The surface this antibody Fv covers on TsaE, a tRNA threonylcarbamoyladenosine biosynthesis protein from Gammaproteobacteria, is a largely acidic patch of helices and loops with an exposed phenylalanine. Every structure and outcome here reflects a computational prediction rather than a laboratory measurement.

Target sequence: MTQFVTLLEDEAATVALGKQMAGAMTPPLTVYLNGDLGAGKTTFSRGVIQHLGHQGAVKSPTYALVESYEIKGIDVFHFDLYRVADPEELEFMGIRDYFTPNSICLVEWPENGCGLIAEADLQIYISYKGEQRQISIEATTELGQKLVSKLK

Starting antibody: VH: QVQLVQSGAEVKKPGASVKVSCKASGYTDTGILYNWVRQATGQGLEWMGWMLPDKGVTGYAQKFQGRVTMTRNTSISTAYMELSSLRSEDTAVYYCARVFSLLKKKKKVPELVWGQGTTVTVSS VL: QSVLTQPPSVSAAPGQKVTISCSGSSSNIGSNYVYWYQQLPGTAPKLLIYSNNKRQSGIPDRFSGSKSGTSATLGITGLQTGDEADYYCGTLDNSLDNDKVFGGGTKLTVL

Backbone model:
């Protein structure tokens, strides 16, 4: 299993790491974002989405559950499953249909996916270290391993 | 075309178990969640739990925790709900329900489909 | 003991409008999506409204749902005799370990 661990001094560092990773991302890709509220999951996702070419704000889709970005012919789907408690809600939104050969999926709170979302290529863990953050990026597929190797 | 066909009525004694089946036909979409809901005569609806057939993951209502088991046989597109330690209060119609995604006018649309119901009578 | 409160019955004449209320708390309606179900006599329930205000496929637009605070409302306009049924609201309750809960039901009579 390939792993990358580093400290992130501030929000700008979190965004920068997201941008660095986005430079190597190609569909299909599934990324799980693990961490407590305020740890930096959305901040990291903003870095990814903006680097891929989105111009504008990136906010967590807490109520809509998913925010869609079409960027240079690629679909980027940003999920926030924090509020999901009933897997029937995921069925009504058609969540399985977002995981396609042409999509990059960034999933906050993946534990609430209840077996309805694709398995991750990358497991990202962001935790507090005082005023800083520690990020751990673990590859769980060969595609994920290639991405992590480019960080080293 | 999408149908959920449940097993027939059952009469049980207190302390026994009952296993109700729910067979899906019309589409072969696996991984669609099953809900189980019951309704006693003249009463409202009562949720019992859900089951995801792909991985057998379940979520049981607190009231039935320890007495209900939801399983499946994916090769025959069938889900099962088993309720043990039956009491007279368990006399009810038991329903299964699933969300299906149907293609209508170029879009997939969700639809909740219900089985016809299975009457379970618990008497001594 | 129903966690969600609905009036036991409502009635109105054909062609008129009726609303059916569903009152809950911050742990259920206030935090979770609301669903509405119709049950015609002797039949299985049928979903009308999901995600607070979205109609299931095949449901006419004279049925509507809304949610404000800890209350939800089903609206039915242009009442028809075929609308005579029991109506249930449903949602999750986070205080019950995310059990799905239903209201006690409202019998609609079309006179």
């Amino acid at each position: 299993m390939t792993q990358f661990v580093t400290l992130l001094e501030d929000e700008a560092a979190t965004v920068a790491l997201g941008k660095q990773m986005a430079g190597a991302m190609t569909p299909p890709l599934t990324v799980y974002l693990n961490g407590d509220l305020g740890a930096g999951k959305t901040t990291f996702s903003r870095g990814v989405i903006q680097h891929l070419g989105h111009q504008g704000a990136v906010k967590s889709p807490t109520y809509a559950l998913v925010e869609s970005y079409e960027i240079k012919g690629i679909d980027v789907f940003h999920f926030d499953l924090y509020r999901v408690a009933d897997p029937e809600e995921l069925e009504f939104m058609g969540i399985r249909d977002y995981f396609t050969p042409n999509s990059i999926c960034l999933v906050e709170w993946p534990e609430n996916g209840c077996g309805l979302i694709a398995e991750a290529d990358l497991q990202i863990y962001i935790s507090y270290k005082g005023e800083q953050r520690q990020i751990s990026i673990e590859a769980t597929t060969e595609l994920g391993q290639k991405l992590v190797s480019k960080l080293k | 075309q999408v149908q959920l066909v449940q097993s027939g009525a059952e009469v049980k004694k207190p302390g026994a178990s009952v296993k109700v089946s729910c067979k899906a036909s019309g589409y072969t979409d696996t991984g669609i969640l099953y809900n189980w809901v019951r309704q006693a005569t003249g009463q409202g609806l009562e949720w019992m739990g859900w089951m995801l057939p792909d991985k057998g993951v379940t979520g049981y209502a607190q009231k039935f925790q320890g007495r209900v088991t939801m399983t499946r046989n994916t090769s025959i597109s069938t889900a099962y709900m088993e309720l043990s330690s039956l009491r007279s209060e368990d006399t009810a119609v038991y329903y299964c329900a699933r969300v299906f995604s149907l293609l209508k006018k170029k879009k997939k649309v969700p639809e909740l489909v219900w089985g016809q119901g299975t009457t379970v009578t618990v008497s001594s | 003991q129903s966690v969600l409160t609905q009036p036991p019955s409502v009635s109105a004449a054909p062609g008129q409008k009726v609303t059916i209320s569903c009152s809950g708390s911050s742990s259920n309606i206030g935090s979770n999506y609301v669903y509405w179900y119709q049950q015609l006599p002797g039949t299985a329930p049928k979903l009308l409204i999901y995600s607070n205000n979205k109609r299931q496929s095949g449901i006419p637009d004279r049925f509507s749902g809304s949610k404000s605070g800890t209350s939800a409302t089903l609206g039915i306009t242009g009442l028809q005799t075929g609308d005579e049924a029991d109506y249930y609201c449903g949602t999750l309750d986070n205080s019950l370990d995310n059990d799905k809960v239903f209201g006690g039901g409202t019998k609609l009579t079309v006179l």

Numbering runs sequentially along each chain. Target D86, E88, E89, E91 and D97 supply negative charge, R96 supplies positive charge, and P87, F92 and L116 offer nonpolar surface. Each candidate is built on the baseline, the best design so far, and compared with it.

## Candidate 1

Would dropping heavy-chain K55V with light-chain Y35H mean missing a better binder? Yes, it is predicted to bind better and becomes the baseline. Heavy-chain position 55 trades a salt bridge with target E119 for packing against G115, while the light-chain histidine keeps a ring against target F92. Heavy-chain S101 gains a hydrogen bond to target D97, though contacts with target E91 and C114 are lost. Neither mutation can be credited alone.

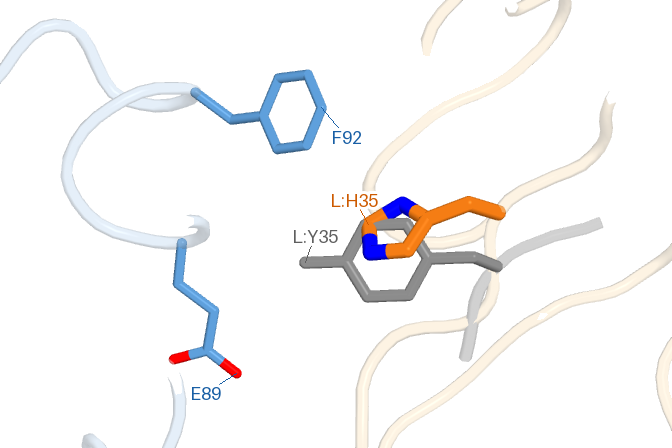
Light-chain Y35H near target E89 and F92, with the old side chain gray, the new one orange and target residues blue. Dashes in these pictures mark polar contacts in a single prediction; the description keeps to bonds found in a majority of the models.

## Candidate 2

Is heavy-chain K108R with light-chain N98I affinity-enhancing, affinity-reducing or neutral? Strongly affinity-reducing, by prediction. Arginine rests against target D97 without forming lysine's salt bridge, while light-chain position 98 still only grazes target A85. Positive charge alone may be insufficient without the geometry to pair it.

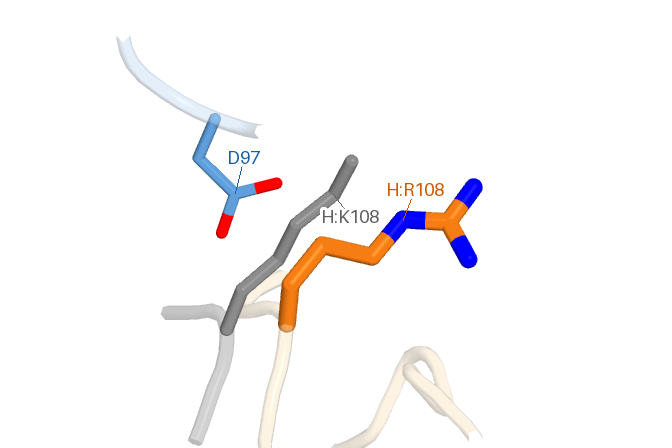
Heavy-chain K108R beside target D97.

## Candidate 3

How does heavy-chain I32E with light-chain S51M/K100H change affinity? It is expected to lower it sharply. No reliable bound arrangement emerges, so only the old contacts offer clues. Light-chain K100 pairs with target D86 and E88, a role that mostly neutral histidine probably fills poorly. The new heavy-chain glutamate might also repel target E91.

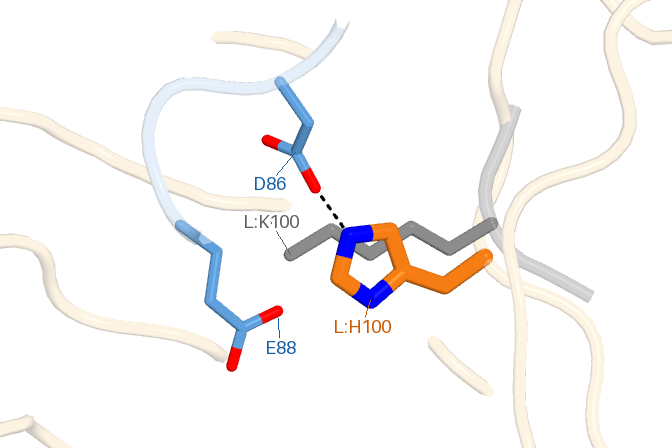
Light-chain K100H with target D86 and E88.

## Candidate 4

Would heavy-chain G31K/L52Y be preferred over the baseline? No, the baseline is predicted to bind far better. There, heavy-chain G31 makes a backbone hydrogen bond to target R96, and heavy-chain L52 lies against target L116. The candidate cannot be placed confidently, but lysine near the target's arginine could be repulsive.

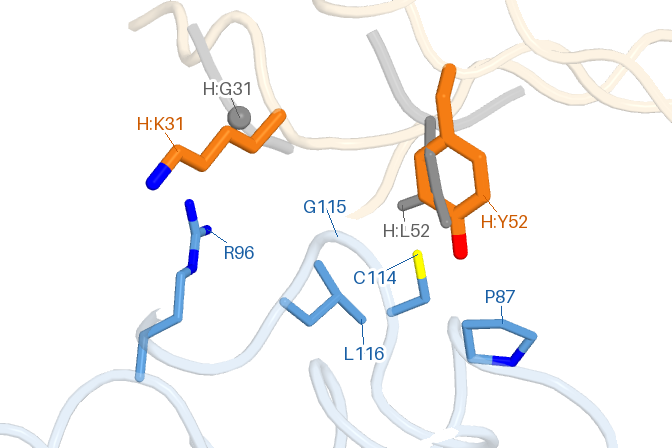
Heavy-chain G31K/L52Y near target R96, G115 and L116.

## Candidate 5

Is heavy-chain I32G/V55T with light-chain Y33F an upgrade or a downgrade for binding? A predicted upgrade, and all three mutations carry forward. Heavy-chain G32 stays marginal to the interface, heavy-chain T55 eases away from target G115, and light-chain F33 keeps packing against target E89. A backbone hydrogen bond from heavy-chain L33 to target E91 replaces that from heavy-chain G31 to target R96. Glycine may let the loop resettle, though its effect is not isolated.

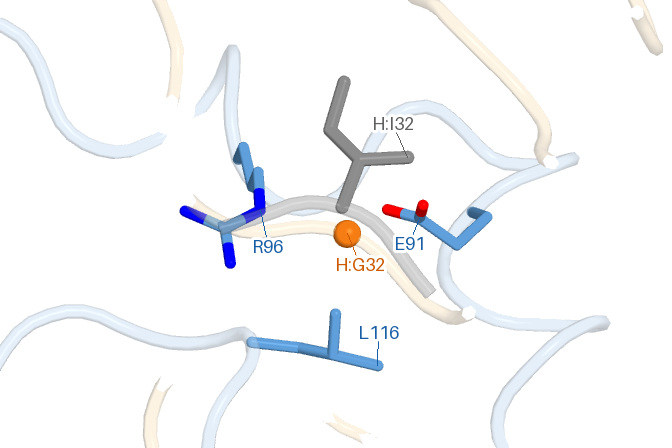
Heavy-chain I32G near target E91, R96 and L116.

## Candidate 6

Would discarding heavy-chain P110Q with light-chain H35Y cost us a better binder? No, modelled binding declines. Both positions still meet target F92, and glutamine also reaches G94. However, heavy-chain D29 loses its salt bridge to target R96, and the preceding hydrogen-bond swap reverses. Proline's rigidity or histidine's smaller ring may help seat the antibody.

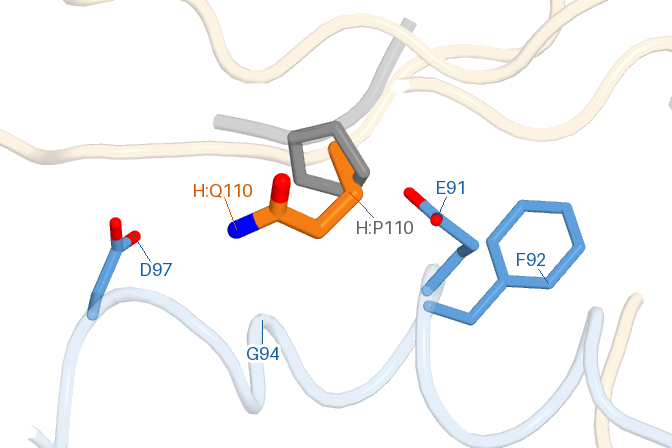
Heavy-chain P110Q near target F92 and G94.

## Candidate 7

Does heavy-chain V99R with light-chain N98W enhance affinity, reduce it or leave it alone? It greatly reduces computed affinity. Heavy-chain V99 nestles among target E88, E91 and F92, whereas light-chain N98 only brushes target A85. The new contacts are uncertain, but arginine may be too long for valine's place despite the surrounding acids.

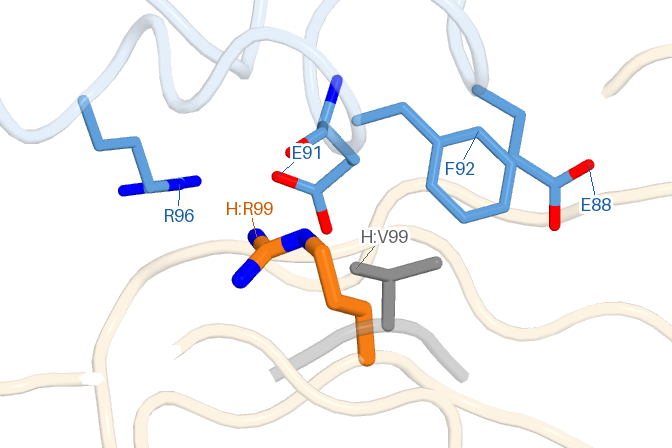
Heavy-chain V99R, laid onto the earlier design's pose, with target E88, E91 and F92.

## Candidate 8

What does heavy-chain L33R/V99L do to affinity? The prediction is a steep fall, with no dependable model of the complex. In the baseline, heavy-chain L33 sits against target P87 and E88, and heavy-chain V99 also meets E88. Enlarging both side chains and charging one plausibly disrupts a close fit.

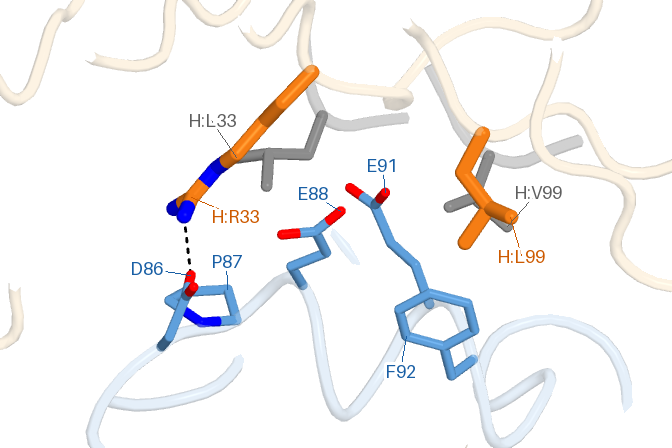
Heavy-chain L33R/V99L with target P87, E88, E91 and F92.

## Candidate 9

Should heavy-chain K108H with light-chain F33Y be chosen over the baseline? No, the baseline is expected to bind better. Histidine replaces the salt bridge to target D97 with a hydrogen bond, while the light-chain ring stays against target E89. As with heavy-chain K108R, losing the charge pair is a likely cost.

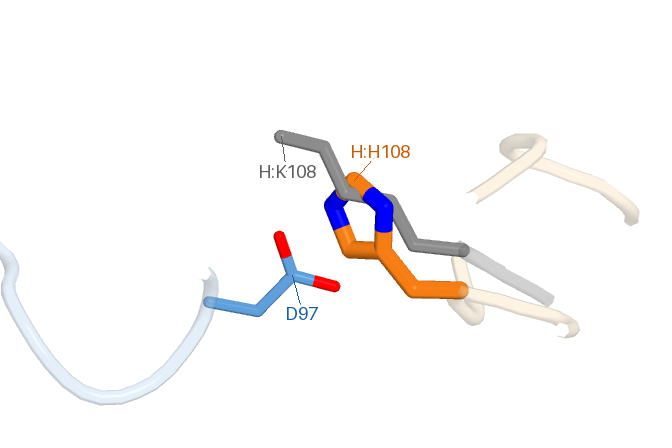
Heavy-chain K108H beside target D97.

## Candidate 10

For binding, is light-chain Y50R/L92Y a step up or down? A large predicted step down. Light-chain Y50 normally lies against target F92, and light-chain L92 against target A85 and D86. The candidate's placement is unresolved, so lost aromatic packing and crowding by the new tyrosine are only possibilities.

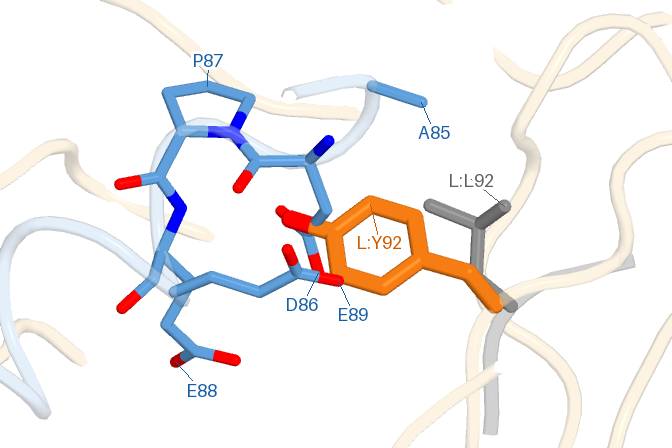
Light-chain L92Y, laid onto the earlier design's pose, near target A85 and D86.

## Candidate 11

Would skipping heavy-chain L52F/S101A mean overlooking a better binder? No, predicted binding weakens. Phenylalanine extends the packing from target L116 to P87 and G115, but alanine cannot keep serine's hydrogen bond to target D97. Other contacts with target E91, F92 and D97 also disappear, and these losses apparently outweigh the gain.

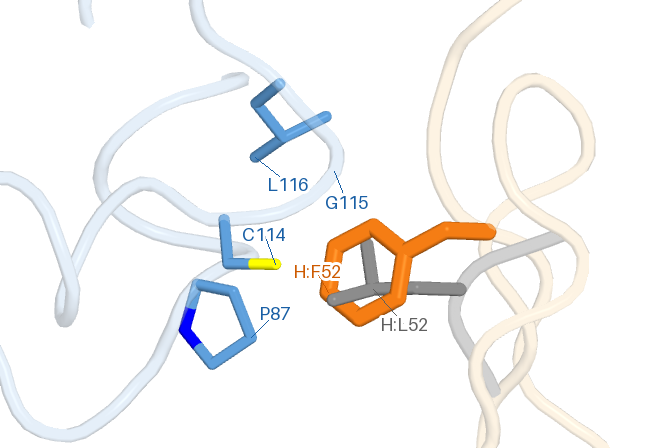
Heavy-chain L52F with target P87, G115 and L116.

## Candidate 12

Is heavy-chain G32R/V99L with light-chain K100R enhancing, reducing or neutral for affinity? Strongly reducing, as modelled. Heavy-chain R32 pairs with target E91 but approaches the like-charged R96, which loses its salt bridge to heavy-chain D29. Heavy-chain L99 and P110 lose their packing against target E88 and F92, respectively. Light-chain R100 still pairs with target D86 and E88, making the heavy-chain mutations the likelier cause.

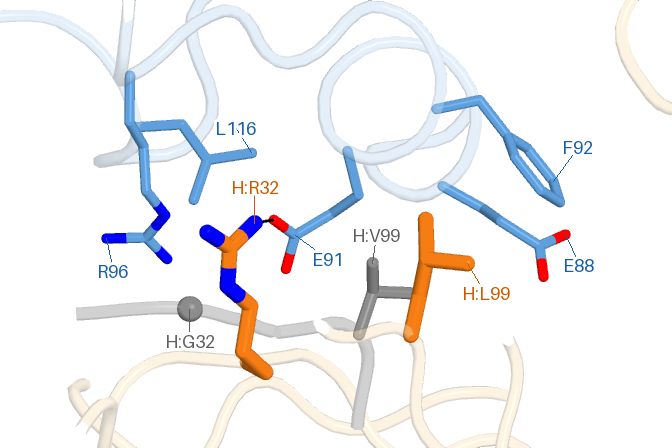
Heavy-chain G32R/V99L with target E88, E91, F92 and R96.

## Candidate 13

How does light-chain F33Y/L92V affect affinity? It is predicted to raise it, and both mutations join the baseline. Tyrosine keeps the contact with target E89, while valine stays against D86 but leaves A85. The contacts do not explain the gain. Since light-chain F33Y also appears in a losing candidate, valine may contribute, but it is never tested alone.

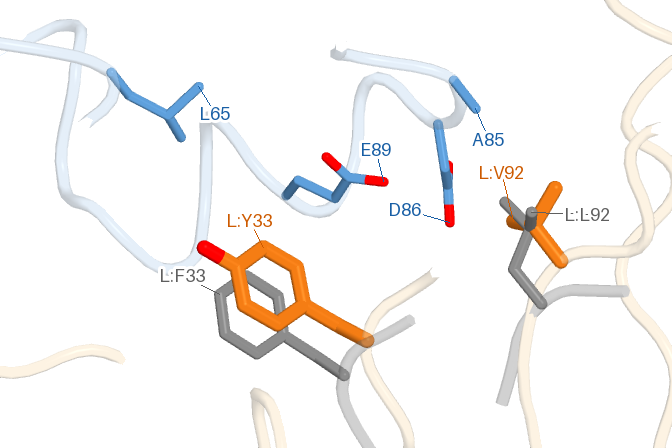
Light-chain F33Y/L92V near target A85, D86 and E89.

## Candidate 14

Would heavy-chain L52Y/L112N be preferable for engaging the target? No, computed binding favors the baseline. Tyrosine retains packing against target G115 and L116 and adds a hydrogen bond to the G115 backbone, while heavy-chain position 112 hardly meets target E88 either way. These contacts leave the decline unexplained.

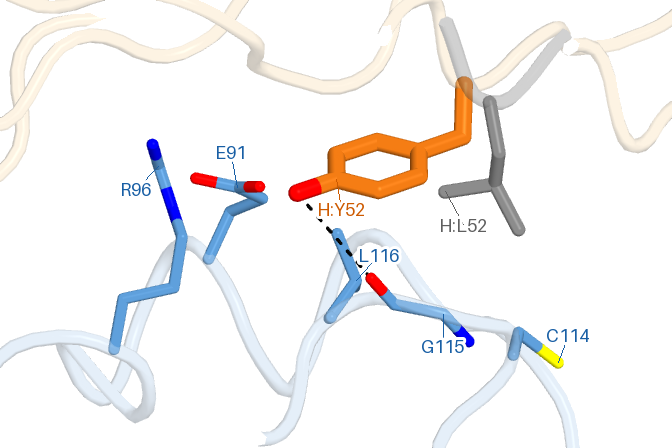
Heavy-chain L52Y near target C114, G115 and L116.

## What this surface wants

Candidate 13 is the best overall, with a confidently modelled interface and far better predicted binding than the start. Its net mutations are heavy-chain I32G/K55T and light-chain Y35H/L92V.

Final antibody: VH: QVQLVQSGAEVKKPGASVKVSCKASGYTDTGGLYNWVRQATGQGLEWMGWMLPDTGVTGYAQKFQGRVTMTRNTSISTAYMELSSLRSEDTAVYYCARVFSLLKKKKKVPELVWGQGTTVTVSS VL: QSVLTQPPSVSAAPGQKVTISCSGSSSNIGSNYVHWYQQLPGTAPKLLIYSNNKRQSGIPDRFSGSKSGTSATLGITGLQTGDEADYYCGTVDNSLDNDKVFGGGTKLTVL

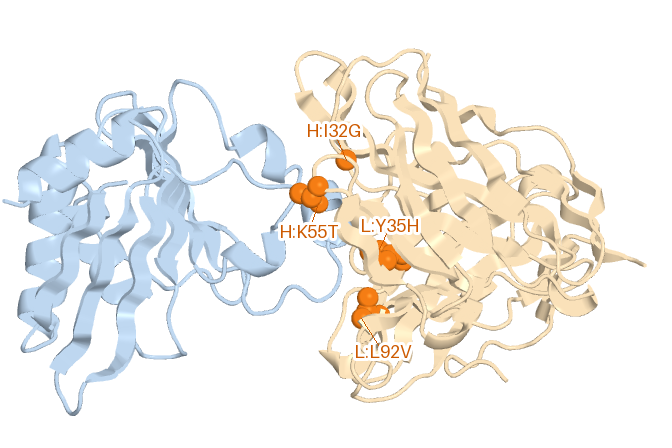
The final complex, with the target pale blue, the antibody pale orange and side chains that differ from the start as orange spheres.

The predictions favor lysines paired with the target's acids: light-chain K100 with D86 and E88, and heavy-chain K108 with D97, supported by the hydroxyl of heavy-chain S101. Target R96 takes an acidic partner, heavy-chain D29.

They also favor snug nonpolar packing, with heavy-chain L33, W50 and V99 over the target helix and heavy-chain L52 against target G115 and L116. Heavy-chain P110 and light-chain H35, L47 and Y50 surround target F92, while a ring at light-chain position 33 and compact light-chain V92 meet target E89 and D86, respectively.

Because mutations always come in groups, the cautions are inferences. The predictions disfavor replacing either lysine, even with arginine, adding positive charge near target R96, and enlarging heavy-chain positions 33, 52 and 99 or light-chain position 92.